# Fitting an antibody Fv to a charged helical surface of a flagellar protein

A site that mixes hydrophobic and charged side chains poses a chemical problem: a binder must cover the greasy patches while accommodating lysines and acids that lie close together. Here the site is a mostly helical surface on a flagellar protein from Bacilli, and the binder is an antibody Fv. All structures are computer models, and every effect on binding is predicted from them rather than measured.

Target: MNQLQTVFDITVEMKQILDKDISSNEREATIEQLNNLLLQREPFLEQLTPPFSEQEDLLGKKLVLLNQEVQHLMDQLFSTLKTEIKQMNRQKKSNKNYTNPYHNVHVMDGMYLDKKK

Starting Fv: VH: DVQLQESGPSLVKPSQTLSLTCSVTGDLIFKGLSSWIRKFPGNRLEYMGYVLSERNFLYNPSLKSRISITRDTSKNQYYLDLNSVTTEDTATYYCANGVLFYWGQGTLVTVSA VL: DIVLTQSPATLSVTPGNSVSLSCRASQSVSFYLHWYQQKSHESPRLLIKYEDERDSGIPSRFSGSGSGTDFTLSINSVETEDFGMYFCQQFDKSPFTFGGGTKLEIK

Predicted structure:
């Protein structure tokens, strides 16, 4: 229960950070914080093992819905950033290949949801 | 084991700026939303806003441009500034963290001429 | 803003009896609804988080339930230490809002 609760609470914080108007000035700091939260969440996810109690099953159902919401919000943020990167490349010389810093914001659904199912 | 403590003046004159400090100790320092909440006479609670970083914050629209919430991670503190106060800003002010799971003791601030 | 309406405003109860406190949201807040207890001269204490989950150390006589807009805090066999104010709070959508509170007092 404590591990699943920690995963859930971190994911709610991710939702609150994402579920507001995020200006272009705030976007980089927001993505950095999301990456930090994902890193904090990862070890608790890895420690989840079946069988789950009735309480854990109920919280887990909420987590599936919450994680889908967060994934949707992150996909929107990533799409907006991808558009801005293309525009920035047209306006100034690019001397190097971009590393997409937002690959790591992609989704943890398969890993945890497969464990749950 | 997170502890929050509000500090600052208990009396402020109208039109001045109310400035409060929240000091944070424990394992959850700056891992969640750093929030301010106030409780008016008559038991009405208002969420004032949060700070996450210099560029990431959220303020209740009811406070318009009067509010600023900032933080100093080197001191483990975050701050409330409320400009142009009136007697209607008299309240008990709380700092809170962790999606409002950890609350300070609260500090009563009276706005009076 | 999402308005949370708590009822009744005051609830008088004899210790040992059970009570239910209501919180109704003006629009769905899904399960993002918390319940707090606040006694005189104390800060709020989290009782129930995310609609129906007791916080650590909260006695099992407290329970929560809900349906997105209608939420209930139940206290089975009220004890003398349970008297005080009870607030619901949503944080589905900013600005986060609180209910007006229910005062639980001895009959």
């Amino acid at each position: 229960m404590n591990q699943l609760q920690t995963v859930f609470d971190i994911t709610v914080e991710m939702k609150q950070i994402l579920d507001k108007d995020i200006s272009s000035n705030e976007r980089e700091a927001t993505i950095e914080q999301l990456n930090n939260l994902l890193l904090q969440r990862e070890p608790f996810l890895e420690q989840l093992t079946p069988p789950f109690s009735e309480q854990e099953d109920l919280l887990g159902k909420k987590l599936v819905l919450l994680n889908q919401e967060v994934q949707h919000l992150m996909d929107q943020l990533f799409s907006t950033l991808k558009t801005e990167i293309k525009q920035m490349n047209r306006q100034k010389k690019s001397n190097k290949n971009y590393t997409n810093p937002y690959h790591n914001v992609h989704v943890m659904d398969g890993m945890y949801l497969d464990k749950k199912k | 084991d997170v502890q929050l403590q509000e500090s600052g003046p208990s009396l402020v004159k109208p039109s001045q700026t109310l400035s409060l400090t929240c000091s944070v100790t424990g394992d959850l320092i700056f891992k969640g939303l750093s929030s301010w909440i106030r409780k008016f006479p008559g038991n009405r609670l208002e969420y004032m806003g949060y700070v996450l970083s210099e560029r990431n914050f959220l303020y209740n629209p009811s406070l318009k441009s009067r509010i600023s919430i900032t933080r100093d991670t080197s001191k483990n503190q975050y701050y409330l500034d409320l400009n142009s106060v009136t007697t209607e800003d008299t309240a008990t002010y709380y700092c809170a963290n962790g999606v409002l799971f950890y609350w300070g003791q609260g500090t009563l601030v009276t706005v009076s001429a | 803003d999402i308005v949370l309406t708590q009822s009744p405003a005051t609830l008088s109860v004899t210790p040992g009896n059970s009570v239910s406190l209501s919180c109704r949201a003006s629009q769905s807040v899904s399960f993002y609804l918390h319940w707090y207890q606040q006694k005189s001269h104390e800060s709020p204490r989290l009782l129930i988080k995310y609609e129906d989950e007791r916080d650590s150390g909260i006695p099992s006589r407290f329970s929560g339930s809900g349906s997105g807009t209608d939420f209930t805090l139940s206290i089975n066999s009220v004890e003398t230490e349970d008297f005080g104010m009870y607030f619901c709070q949503q944080f589905d959508k900013s600005p986060f809002t609180f209910g007006g509170g229910t005062k639980l007092e001895i009959k």

Numbering runs sequentially along each chain rather than by an antibody scheme. Binder residues are marked heavy or light, and unmarked residues belong to the target. Each mutant is compared with the parent, the best design so far.

## The loops around target K15, Q16 and K20

If the binder is given heavy Y50L + heavy V99L, it will likely bind the target far worse. In the parent, heavy Y50 in CDR-H2 grazes Q16, I17 and K20, while heavy V99 in CDR-H3 rests against V12. The mutant has no reliable bound model, so neither leucine can be singled out.

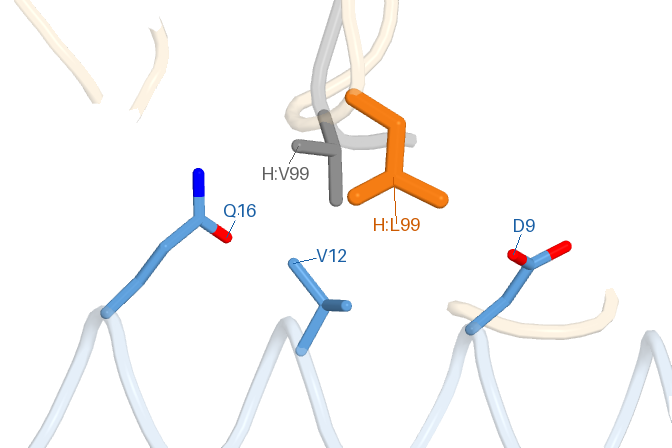
Heavy V99L near target D9, V12 and Q16, with the old side chain gray, the new one orange and target residues blue. The close-ups each come from a single predicted structure, whose polar contacts are dashed; only those that persist from model to model count as bonds in the text.

Predicted binding after light F91L + light D92H improves greatly. In CDR-L3, light D92 forms a salt bridge with K15 but lies close to the acids D19 and E69. Histidine hydrogen-bonds to K15 and keeps the backbone bond, plausibly without that repulsion. Light L91 gives up a backbone bond to Q16, and light K93 loses its salt bridge to D19, while the heavy chain gains contacts with E13 and Q33. This mutant becomes the parent.

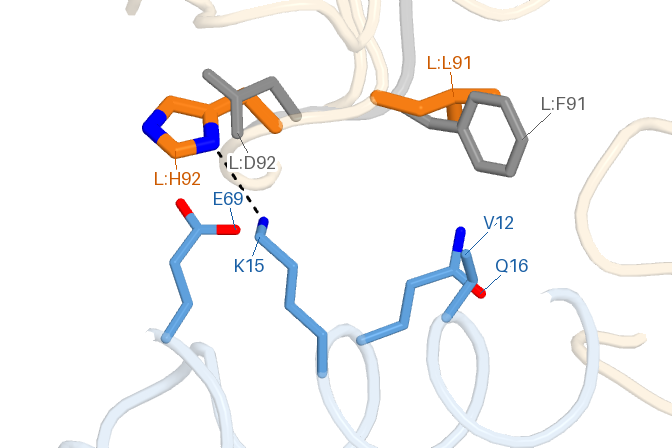
Light D92H and light F91L with target V12, K15, Q16 and E69.

The heavy L33P + heavy N56V + heavy F57Y mutant is predicted to gain affinity. In CDR-H2, heavy V56 trades hydrogen bonds to K20 and Q33 for packing against I17 and A29, a reasonable match for a small hydrophobic side chain. Heavy Y57 keeps the backbone bond to K20, and heavy P33 in CDR-H1 leans on E13 where leucine met Q16. Heavy Y50 also gains a hydrogen bond to the Q16 backbone. All three changes carry forward, their individual shares unknown.

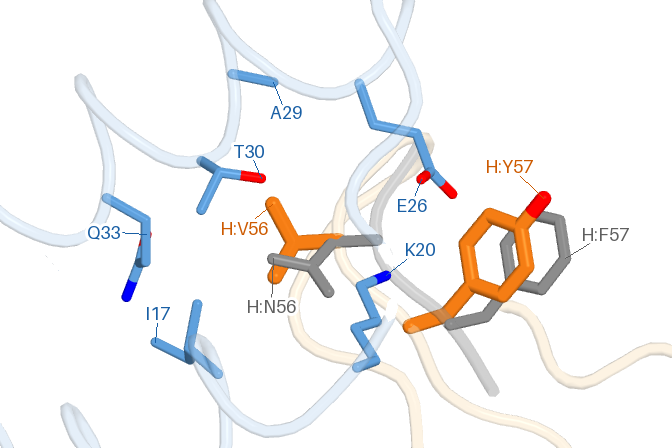
Heavy N56V and heavy F57Y with target I17, K20, E26, A29, T30 and Q33.

## CDR-L2 and the surface around target F8 and K62

Under heavy G32I + light Y50N + light H92K, the modelled interface becomes much weaker, and no dependable pose emerges. Light Y50 in CDR-L2 covers F8 and V12 and makes a backbone bond with K62, and asparagine offers far less surface for that packing. The mutant also puts a positive charge beside K15 and adds bulk where heavy G32 skims E13. Any of these could matter.

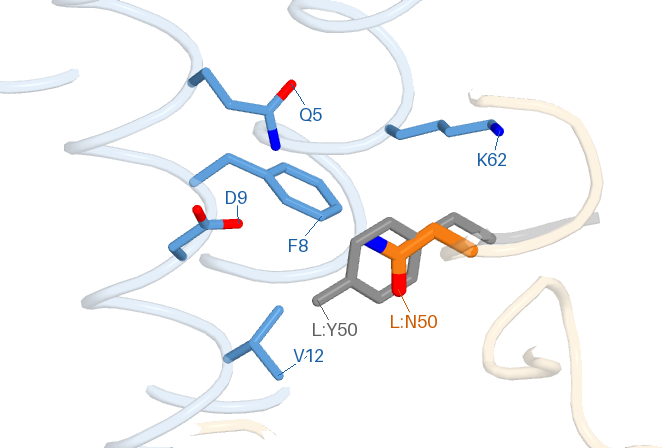
Light Y50N with target Q5, F8, D9, V12 and K62.

Taken together, heavy Y57E + light Y50G + light S94H appear to strongly disfavor predicted binding. Glycine removes the ring over F8 and V12 altogether. The other changes alter residues that make backbone bonds, heavy Y57 with K20 and light S94 with D19. Without a trustworthy model of the complex, the missing ring is only a suspect.

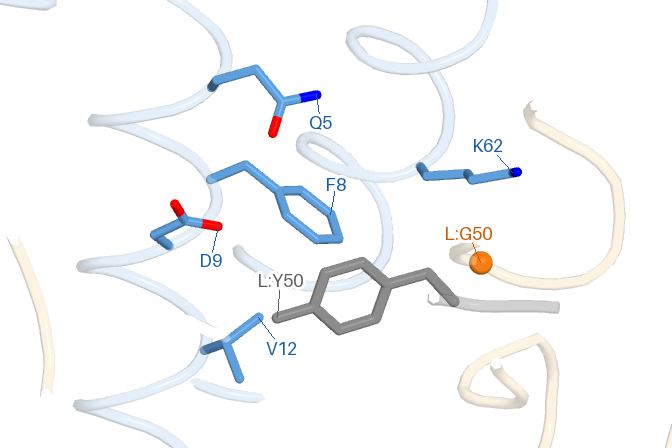
Light Y50G with target Q5, F8, D9, V12 and K62.

The thing to know about heavy Y50F + light D52A + light K93T is that the set sharply weakens the computed interaction. Heavy F50 packs against Q16 but lacks the hydroxyl to bond with its backbone. Light A52 cannot make aspartate's salt bridge to K62, and light H92 loses its side-chain bond to K15. Light position 93 only brushes D19 either way, so the lost polar links seem the likelier cause.

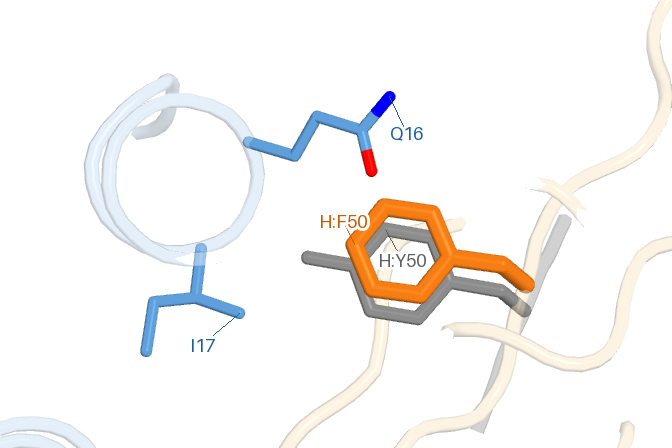
Heavy Y50F with target Q16 and I17.

## CDR-H2, CDR-L3 and the target loop at D19 and K20

If the binder is given heavy R55M + heavy L58N + light F96S, it will likely bind about as well as the parent. Heavy M55 exchanges arginine's bond to the N25 backbone for packing along N25, E26 and A29. Heavy N58 stays against K20 and adds a bond to the D19 backbone, while light S96 loses a faint contact with Q16. Gains and losses may cancel, and the parent is kept.

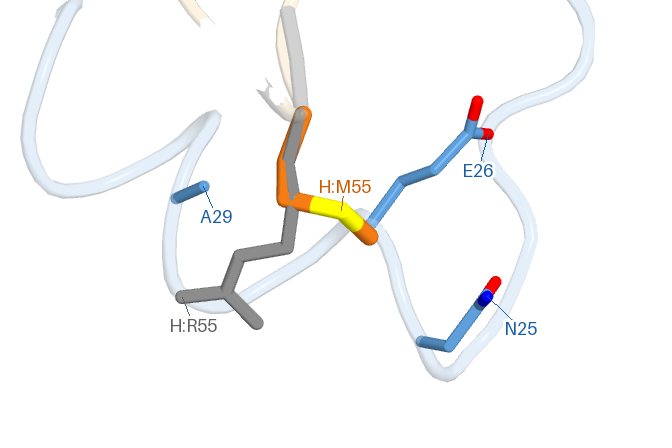
Heavy R55M with target N25, E26 and A29.

Predicted binding after heavy R55A + light H92D + light S94N deteriorates severely. Light D92 regains the salt bridge to K15, along with its uncomfortable closeness to D19 and E69. Heavy A55 loses the bond to N25 and hardly reaches A29, which heavy V56 also leaves. Light N94 drops the backbone bond to D19. The restored ion pair apparently cannot pay for all this.

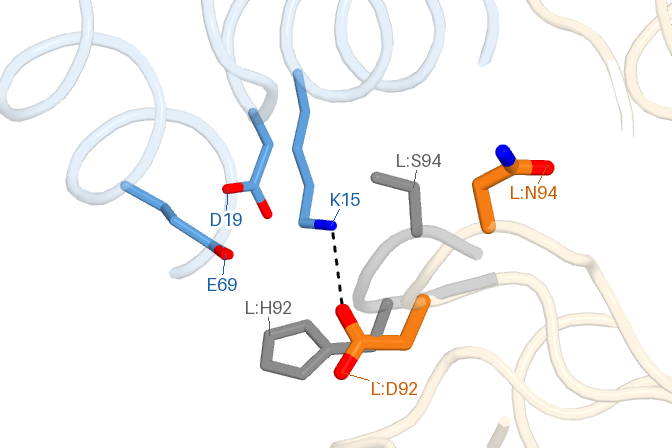
Light H92D and light S94N with target K15, D19 and E69.

The heavy V99L + light E53Q + light H92D mutant is expected to lose much of its affinity. Heavy L99 sits against V12 as valine does, and light Q53 in CDR-L2 firms up a loose contact with L59. Light D92 again pairs with K15 close to E69. The pose shifts, undoing heavy Y50's bond to Q16, heavy V56's packing against I17 and light Y32's against E69. The aspartate is a recurring suspect, though not an isolated one.

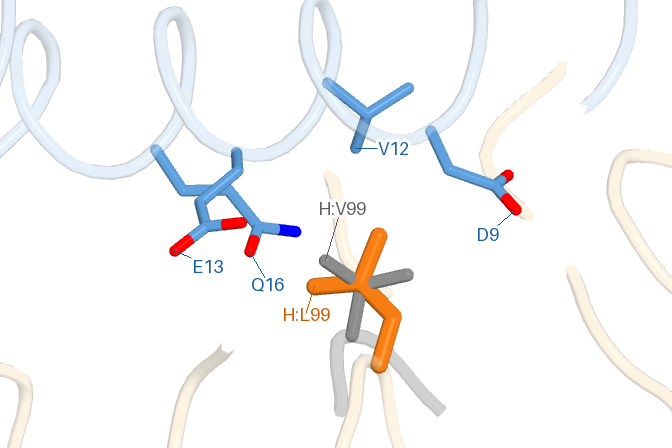
Heavy V99L with target D9, V12, E13 and Q16.

Under heavy Y57F + light K49N, the predicted interface becomes weaker. Heavy F57 retains the backbone bond to K20, and the framework residue light N49 gains a hydrogen bond to Q5. Further contacts appear at D9 and L59, while light Y32 loses its packing against E69. These contacts do not readily explain the decline.

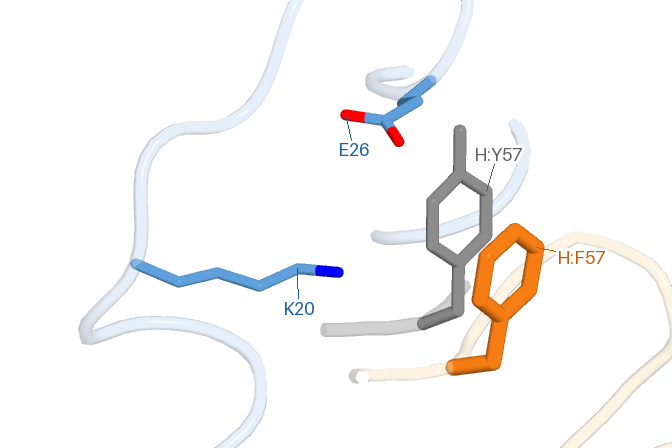
Heavy Y57F with target K20 and E26.

## The light-chain rings facing target F8, L66 and E69

Taken together, light F31Y + light Y32F + light D52Y appear strongly unfavorable for predicted binding. In CDR-L1, light F31 nestles against F8, K62 and L65, while light Y32 lies along K15, L66 and E69 and hydrogen-bonds to E69. The changes add a hydroxyl to the first ring, remove it from the second and replace the acid that pairs with K62. No credible pose results, which suggests that aromatic character alone is not enough here.

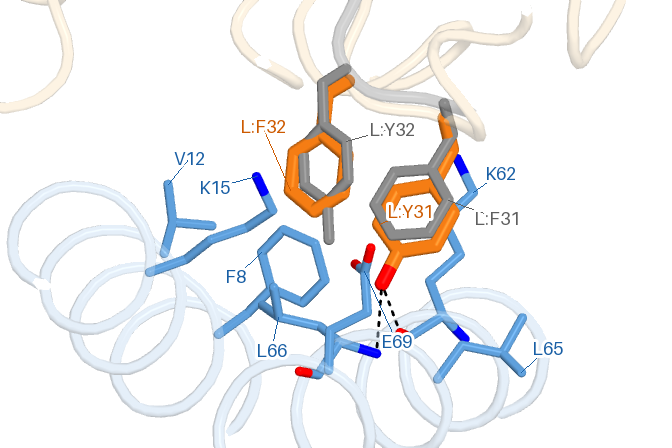
Light Y32F and light F31Y with target F8, V12, K15, K62, L65, L66 and E69.

The thing to know about heavy R55I + light Y50Q is that the pair greatly weakens the predicted interaction, leaving the bound position uncertain. Isoleucine cannot make arginine's bond to the N25 backbone, although the methionine mutant manages without it. Glutamine, like asparagine and glycine before it, offers F8 and V12 no ring, and this seems the more consistent explanation.

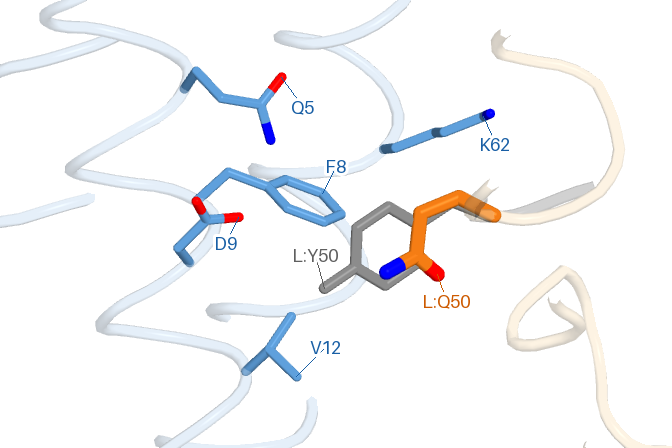
Light Y50Q with target Q5, F8, D9, V12 and K62.

If the binder is given heavy V56I + heavy V99K + light Y32R, it will likely bind far worse. Heavy V56 packs against I17 and A29, and isoleucine needs more room. Lysine brings charge to a hydrophobic contact with V12. Arginine might pair with E69, but it replaces a ring that also meets L66 and K15. With no convincing pose, these remain possibilities.

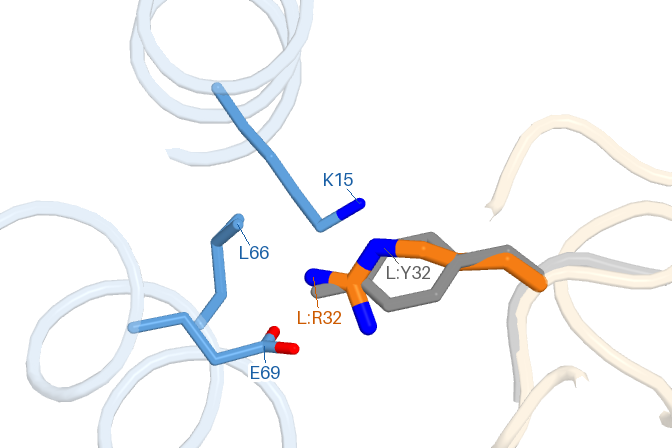
Light Y32R, laid onto the parent's pose, with target K15, L66 and E69.

## The target helix from F8 to Q16

Predicted binding after heavy V99L + light F96Y improves. Heavy L99 extends valine's contact with V12 to D9 and E13, and light Y96 in CDR-L3 settles against Q16, which phenylalanine only skims. Both seem to fill space along the same helix. The same leucine appears in two much poorer mutants, so its companions probably account for those losses or determine how it fits. This mutant becomes the parent.

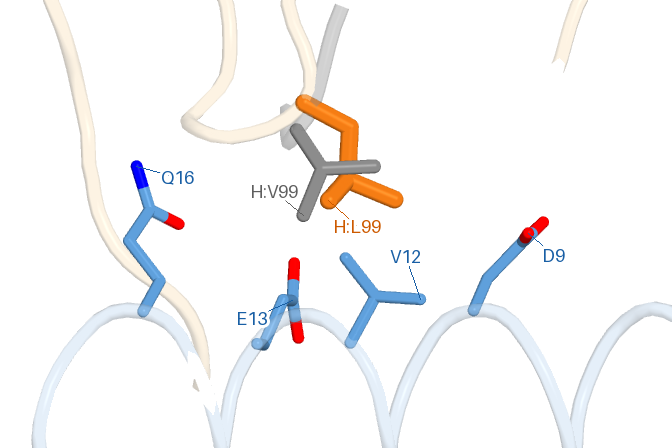
Heavy V99L with target D9, V12, E13 and Q16.

The heavy P33F + light H92D + light Y96F mutant is predicted to lose affinity. Heavy F33 still meets E13 and Q16, and light F96 still meets Q16. However, heavy Y50 loses its hold on Q16, and heavy L58 leaves K20. Light D92 once more reaches K15 at the price of approaching D19 and E69, consistent with a poor setting for an acid.

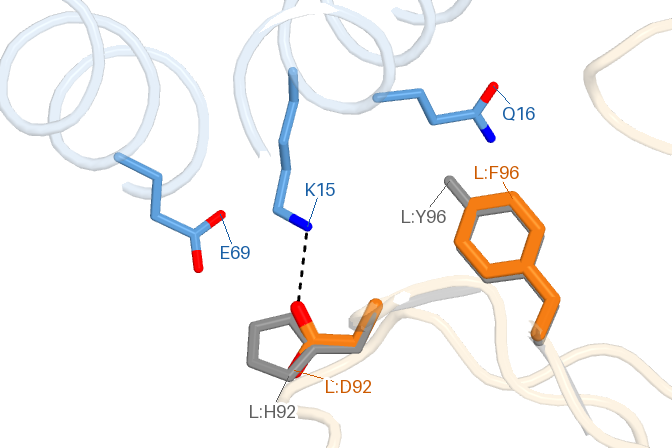
Light H92D and light Y96F with target K15, Q16 and E69.

Under heavy G32L + heavy G98M + heavy L99P, the computed interface becomes weaker. Heavy P99 gives up leucine's contacts with D9, V12 and E13, and heavy M98 replaces a backbone bond to Q16 with packing. Heavy L32 scarcely reaches E13. Heavy F30 picks up T6 and I10, but CDR-H2 loses packing against Q16, I17 and Q33. A reshaped CDR-H3 is a plausible cause.

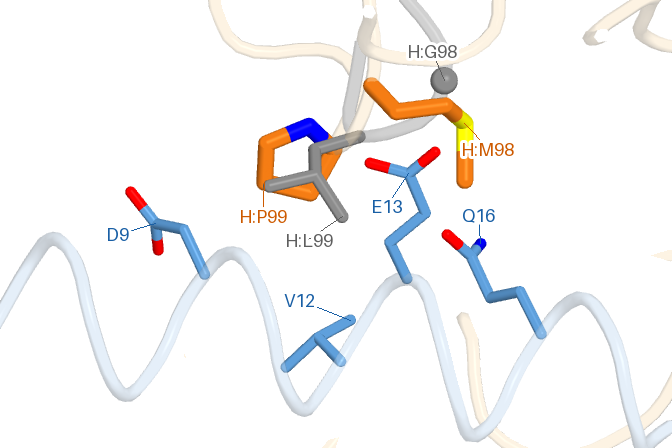
Heavy L99P and heavy G98M with target D9, V12, E13 and Q16.

Taken together, heavy G32Y + light F31Q + light Y50R appear to strongly disfavor predicted binding, and the complex cannot be modelled with confidence. Both light-chain rings on F8 give way to polar side chains, with arginine placed near K62. Heavy position 32, beside E13, gains a large ring. Uncovering F8 would fit the earlier results, though crowding could contribute.

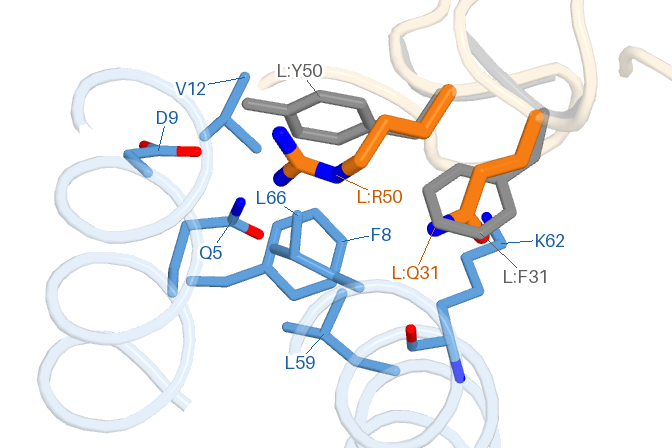
Light Y50R and light F31Q, laid onto the parent's pose, with target Q5, F8, D9, V12, L59, K62 and L66.

## The whole interface

The best design carries heavy L33P + heavy N56V + heavy F57Y + heavy V99L + light F91L + light D92H + light F96Y. It has a confidently modelled interface and is predicted to bind far better than the starting Fv.

Final Fv: VH: DVQLQESGPSLVKPSQTLSLTCSVTGDLIFKGPSSWIRKFPGNRLEYMGYVLSERVYLYNPSLKSRISITRDTSKNQYYLDLNSVTTEDTATYYCANGLLFYWGQGTLVTVSA VL: DIVLTQSPATLSVTPGNSVSLSCRASQSVSFYLHWYQQKSHESPRLLIKYEDERDSGIPSRFSGSGSGTDFTLSINSVETEDFGMYFCQQLHKSPYTFGGGTKLEIK

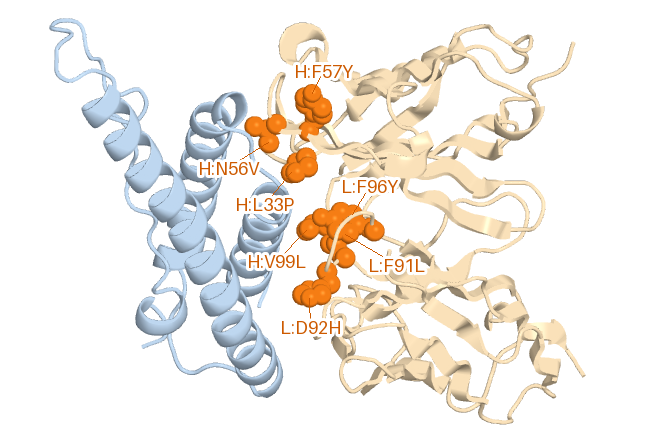
The whole final complex, with the target pale blue, the binder pale orange and side chains that differ from the start shown as orange spheres.

Because the changes come in groups, the preferences at single positions are inferences. The predictions favor rings over the target's hydrophobic patches: light F31 and light Y50 on F8, and light Y32 along L66 with its hydroxyl available to E69. They favor aliphatic side chains at heavy L99, over V12, and heavy V56, against I17 and A29. Around Q16, they favor tyrosines at heavy 50 and light 96, with heavy G98 supplying a backbone bond. Heavy P33 and heavy Y57 belong to the favored set, while heavy 55 appears to accept a long side chain, either arginine or methionine.

The preferred charge depends on the neighborhood. The predictions favor an acid at light 52 for K62, but a histidine at light 92 for K15, whose neighbors D19 and E69 are acidic. They argue against returning aspartate to light 92, removing the ring at light 50, enlarging heavy G32, or putting lysine or proline at heavy 99.